Biochemist: A loop arginine, one of a pair flanking a cysteine, stands out on our target, a DUF6916 domain-containing protein from Azospirillaceae.

The target sequence is MLTYEAAKAVEGSAFTIQAGAGPTLPLTLVEVQLGRCRTPPPGLPQPFSLYLKGTPRVMCPQGTYVLENGTLGRLEVFVVPVGDDPETGEFLYQVIFN

The starting minibinder, our working design, is LSFFEDYIEDLEDPNYPIYERLAAIGNAVLFKIKRRLRKAKKKAKELEEKLGEIFYELAEKYADTKYSNEELAKEFYKKGEKIADKILNQ

Co-folded model of the target and the binder:
Amino acid sequence: MLTYEAAKAVEGSAFTIQAGAGPTLPLTLVEVQLGRCRTPPPGLPQPFSLYLKGTPRVMCPQGTYVLENGTLGRLEVFVVPVGDDPETGEFLYQVIFN
Amino acid sequence: LSFFEDYIEDLEDPNYPIYERLAAIGNAVLFKIKRRLRKAKKKAKELEEKLGEIFYELAEKYADTKYSNEELAKEFYKKGEKIADKILNQ
Repeated sequence: MLTYEAAKAVEGSAFTIQAGAGPTLPLTLVEVQLGRCRTPPPGLPQPFSLYLKGTPRVMCPQGTYVLENGTLGRLEVFVVPVGDDPETGEFLYQVIFN
Repeated sequence: LSFFEDYIEDLEDPNYPIYERLAAIGNAVLFKIKRRLRKAKKKAKELEEKLGEIFYELAEKYADTKYSNEELAKEFYKKGEKIADKILNQ
């Protein structure tokens, strides 16, 4: 399982996102943020989120995707679009690990 | 930065894990529906208030959750789209 520390170590790095047989699209990991939960359930790590930006003018709808990163390898995770950048046309995505 | 993270700040028990999951999902629901409602600024405030009510409803209902983020998102998006439909039909 991905840890906050491993994710934080690659903050700023390149990822790709792919849905099934669709194209792979570039993303940048712009922030890794600890969750506000200070007392996680016993045996579980504290939640954290990845924020990824990219896919200009092509919004990926919420769903499960394969993310790939040169250091972290392949991750299959639920991704949600949470914002956009009107200057670039890029979208901001969040992945929560809990 | 994110709308629903401010909701966690006001909670009596901000350490409850369900709030973190629903905040992320709720931000996404809000983003999707605000794009749908772009030209109705007055309706956007009503949407935010109603989604806030759904946020607390789901947090209470699924406090001991066994549901995945995908399953929680399906529920939150479903309730949010119903509100958007009502707002657009006013």

Structural biologist: Every structure and binding effect here comes from computation, not measurement.

Biochemist: Edits refer to binder positions. S2D changes a loop serine with no assignable partner, since the starting design cannot be placed reliably on the target. True or false: this candidate is predicted to outperform the working design.

Structural biologist: False, they roughly tie, so S2 stays. D2 only grazes target R36, perhaps too lightly for their opposite charges to help.

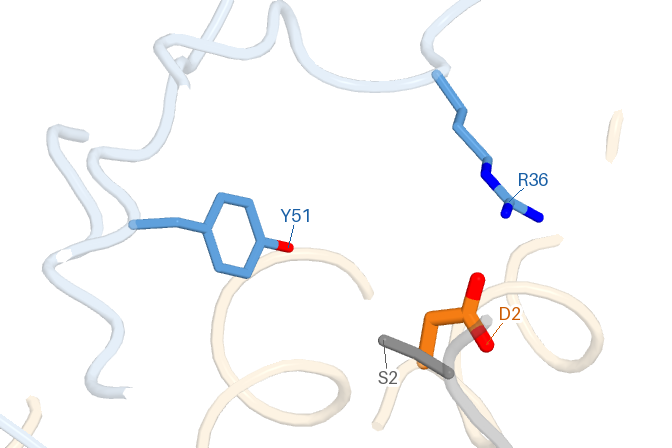
S2D near target R36 and Y51, with the old side chain gray, the new one orange and target residues blue. Throughout, dashed lines are the polar contacts of just the one model drawn; some don't hold up in repeat predictions, and the text doesn't count them.

Biochemist: Would N15S, at another loop position without known contacts, make predicted binding worse or better?

Structural biologist: Worse. The pose stays uncertain, so contacts offer no explanation.

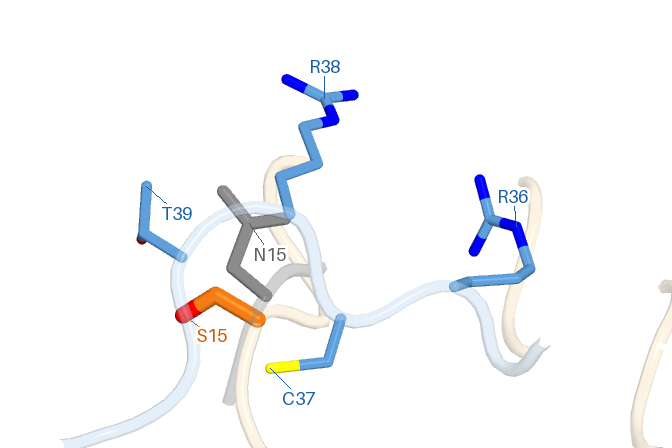
N15S near target R36, C37, R38 and T39.

Biochemist: Is F31Y/K32D, at two helix 2 positions with unknown partners, bad news for predicted binding?

Structural biologist: Yes. It adds a hydroxyl and reverses a charge, but no reliable pose shows which matters.

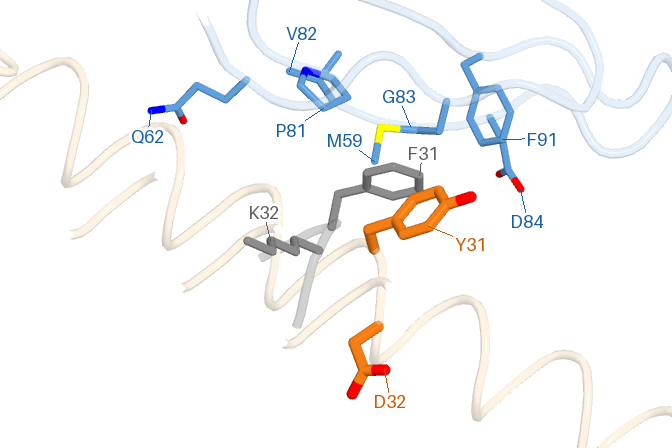
F31Y/K32D near target M59, Q62, D84 and F91.

Biochemist: If F31Y were the only difference, would predicted binding remain the same?

Structural biologist: No, it decreases. The placement is still unresolved, but the hydroxyl appears unfavorable even without K32D.

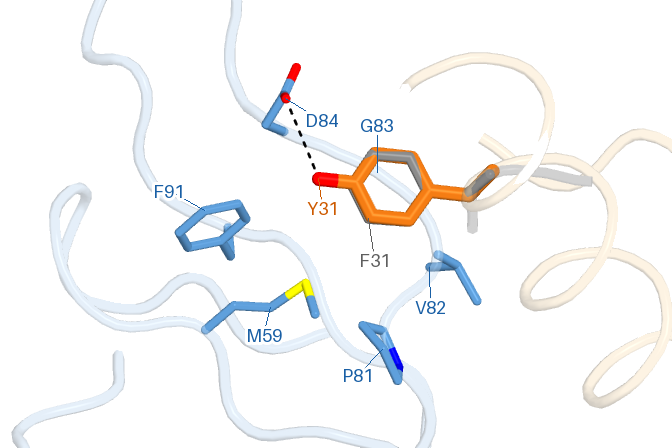
F31Y near target M59, V82, D84 and F91.

Biochemist: E5R/F31M/K32R also takes in helix 1, where E5 likewise has no defined partner. Is it expected to enhance or reduce affinity?

Structural biologist: It is expected to reduce it. With three edits and no dependable pose, I cannot single out a cause.

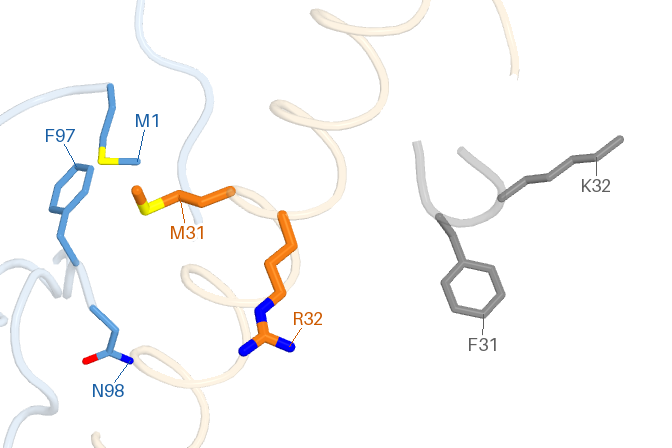
F31M/K32R near target M1, F97 and N98, with the old binder laid onto the new pose.

Biochemist: A24D replaces a helix 2 alanine whose contacts are unknown. True or false: it improves on the working design's predicted binding.

Structural biologist: False, it underperforms, again without a trustworthy pose. Aspartate suits a helix less well than alanine and is costly to bury, so either might contribute.

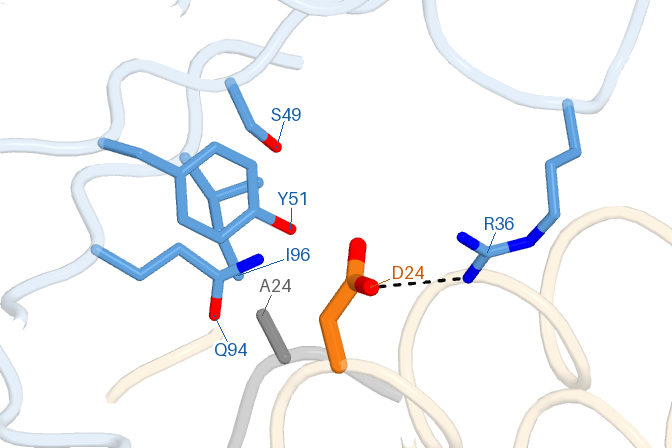
A24D near target R36, Y51, Q94 and I96.

Biochemist: F31R/Y77T removes aromatic rings from helices 2 and 4, neither with established contacts. Would modelled binding be worse or better?

Structural biologist: Worse, and the binder remains unplaced, leaving the cause open. None of these edits is kept.

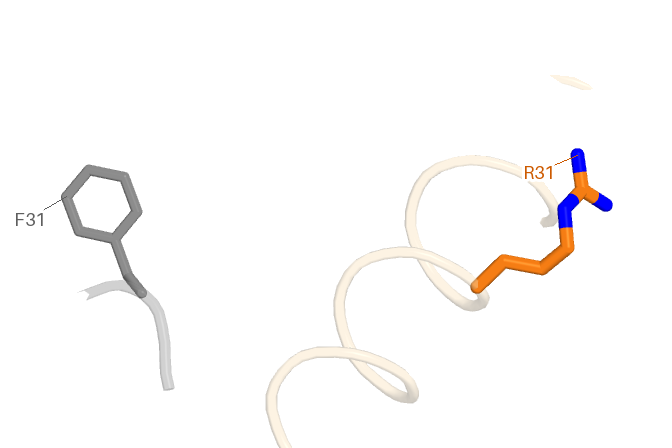
F31R, with the old binder laid onto the new pose and no target residue close enough to draw.

Biochemist: R21S shortens a helix 2 arginine with no identified partner. Is that bad news for predicted binding?

Structural biologist: No, it is very good news, a large gain, and this becomes the working design. A defined pose appears, with S21 hydrogen-bonding to N98, the target's last residue. I infer that serine fits where the long arginine obstructs docking.

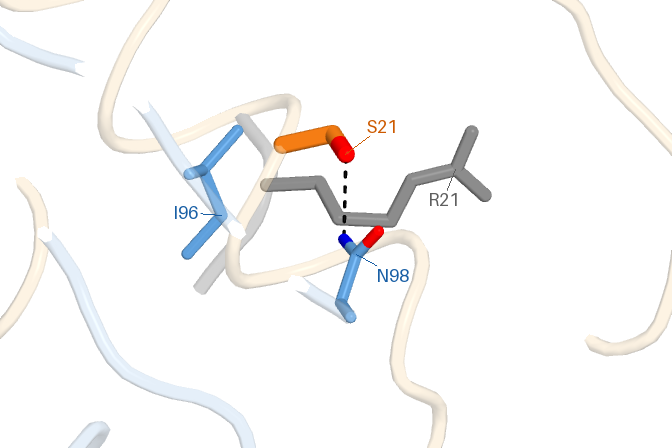
R21S near target I96 and N98.

Biochemist: Binder N27, in helix 2, now rests against target V82 and hydrogen-bonds to Q94. With N27F alone, would predicted binding hold steady?

Structural biologist: No, it falls sharply, and the pose becomes unreliable. Phenylalanine cannot supply that hydrogen bond, and its ring may crowd the target's strands.

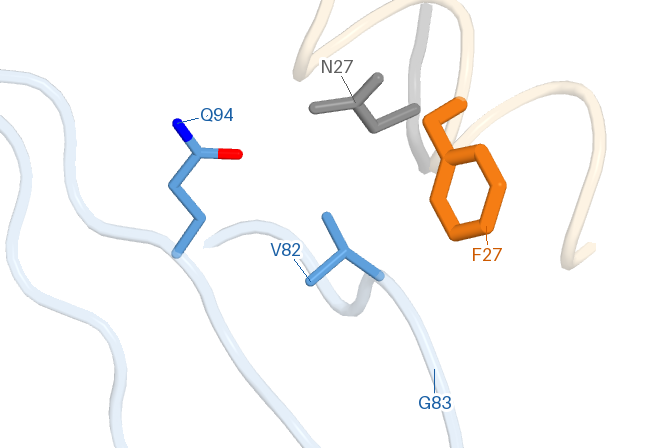
N27F near target V82, G83 and Q94.

Biochemist: S21K replaces the serine bonded to target N98. Is it expected to enhance or reduce affinity?

Structural biologist: To reduce it greatly, with no convincing pose left. Lysine is long and positive like the original arginine, suggesting that this spot rejects the length, the charge or both. S21 stays.

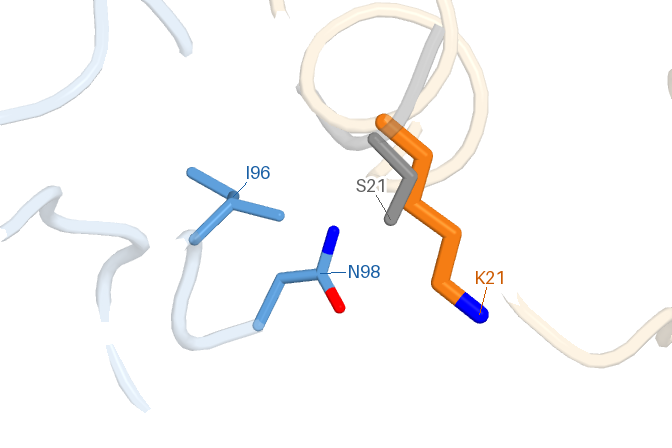
S21K near target I96 and N98.

Biochemist: Next is S2D/R35K/K79R. Binder S2 brushes target Q33, R36 and Y51, R35 in helix 2 forms a salt bridge with target D84, and K79 in helix 4 has no consistent partner. True or false: this candidate beats the working design in the prediction.

Structural biologist: True, and all three edits carry forward. D2 hydrogen-bonds to target Q33 and pairs with R36, K35 keeps the bridge to D84, and R79 finds no steady partner. Binder N15 loses its packing with target T39, and binder Y67 its hydrogen bond to N98. D2 plausibly helps now that the binder is seated, but it is not isolated in this background.

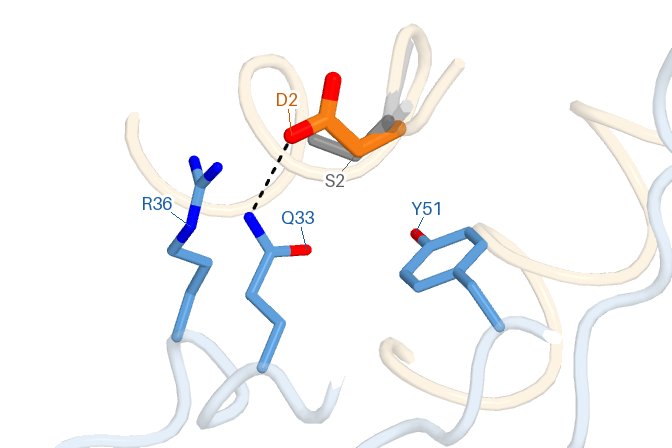
S2D near target Q33, R36 and Y51.

Biochemist: Binder K32 makes no lasting contact with the target. Would K32R make predicted binding worse or better?

Structural biologist: Worse, so lysine stays. Arginine makes no lasting contact either, and the interface does not explain the drop.

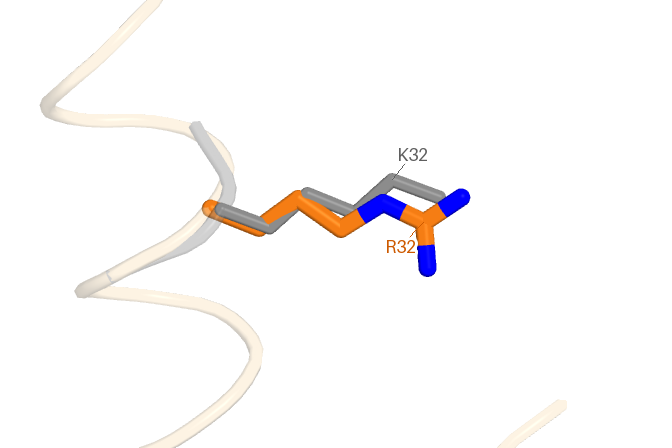
K32R, with no target residue close enough to draw.

Biochemist: Binder E9, in helix 1, forms a salt bridge with target R36, while Y77 leans on target Q62. Is E9M/Y77D bad news for modelled binding?

Structural biologist: Yes, very bad, and the pose is no longer dependable. Methionine cannot pair with arginine's charge, and aspartate lacks tyrosine's broad packing surface. Either loss could be responsible.

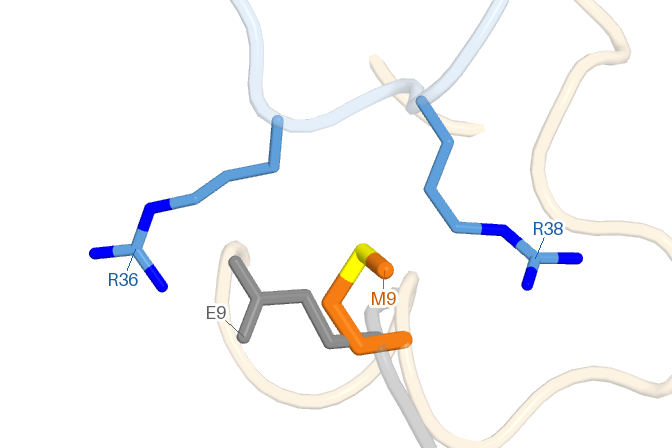
E9M near target R36 and R38.

Biochemist: S21Q/A28M/Y77D changes the binder's contacts with target N98, V80 and Q62, respectively. Would predicted binding remain the same?

Structural biologist: No, it drops steeply, and the placement turns uncertain. Longer side chains at 21 and 28 may hold helix 2 off the target, but Y77D is present again, so the blame cannot be divided.

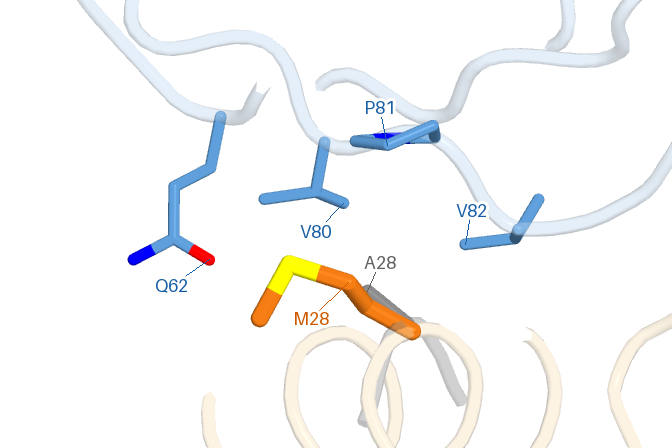
A28M near target Q62, V80, P81 and V82.

Biochemist: Binder A28 sits against target V80, and K35 pairs with target D84. Is A28S/K35R expected to enhance or reduce affinity?

Structural biologist: To enhance it, and this becomes the working design. S28 keeps the V80 contact and hydrogen-bonds to the backbone of target P81. The restored R35 bridges to D84 and also lies against target F91. Elsewhere, binder N15 regains target T39, F31 meets target M59, and K32 hydrogen-bonds to target Q62. A small hydroxyl and arginine's flat tip both seem suited here, though neither edit is tested alone.

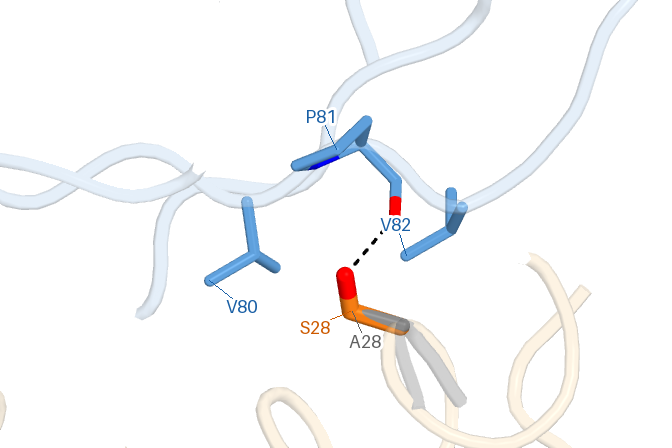
A28S near target V80, P81 and V82.

Biochemist: Binder I18, in helix 2, only skims target N98. True or false: I18Y is predicted to outperform the working design.

Structural biologist: False, it underperforms and is dropped. Y18 still just skims N98, and although binder I25 gains contact with target F78, the contacts do not account for the decline.

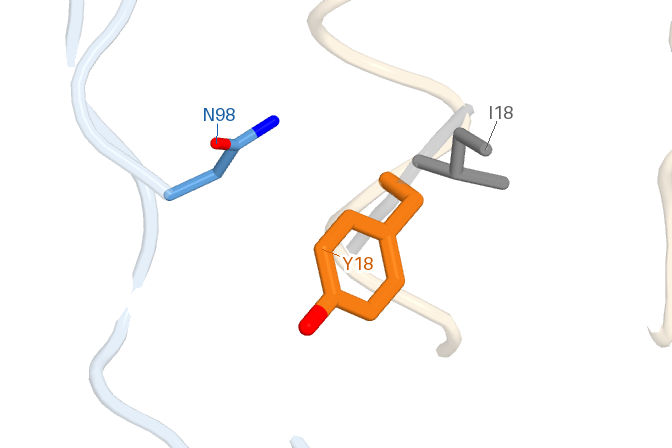
I18Y near target N98.

Biochemist: Which design comes out best overall?

Structural biologist: The one carrying S2D/R21S/A28S/K79R, with a confidently modelled interface and far better predicted binding than the start.

Its sequence is LDFFEDYIEDLEDPNYPIYESLAAIGNSVLFKIKRRLRKAKKKAKELEEKLGEIFYELAEKYADTKYSNEELAKEFYKRGEKIADKILNQ

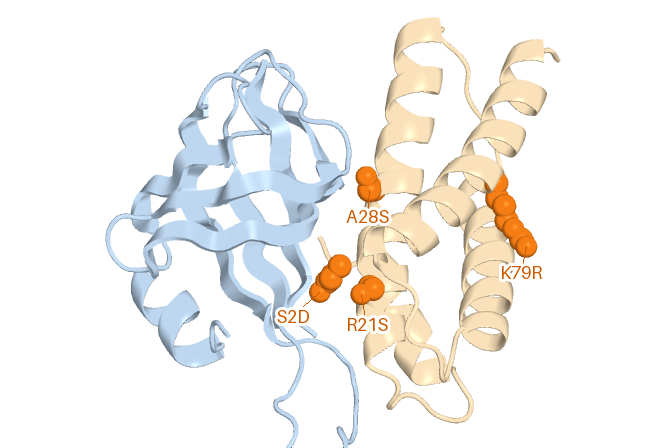
The whole final complex, target pale blue and binder pale orange, with side chains that differ from the start as orange spheres.

Biochemist: What does this target want from a binder?

Structural biologist: The predictions favor a helix lying close against its strands, with small or polar side chains facing them. On the binder, that means S21 bonding to target N98, A24 against Q94 and I96, N27 bonding to Q94, and S28 reaching the P81 backbone. Serine at 21 has the clearest single-edit support.

They also favor complementary charges. Binder acids D2, D6 and E9 surround target R36, while binder R35 and R38 pair with target D84. Binder N15 and E20 add hydrogen bonds to the target's arginine-bearing loop.

Packing completes the modelled interface, with binder F31 against target M59, F91 and the stretch from P81 to D84. Binder N69, E70 and A73 cover target F78, and Y77 meets Q62.

Above all, the predictions argue against long positive side chains at binder position 21 and a bulky ring at 27. They also disfavor K32R and I18Y and, in the poorly placed starting design, N15S, A24D and F31Y. Removing E9 or Y77, or putting methionine at 28, looks risky, though that evidence comes only from combined edits.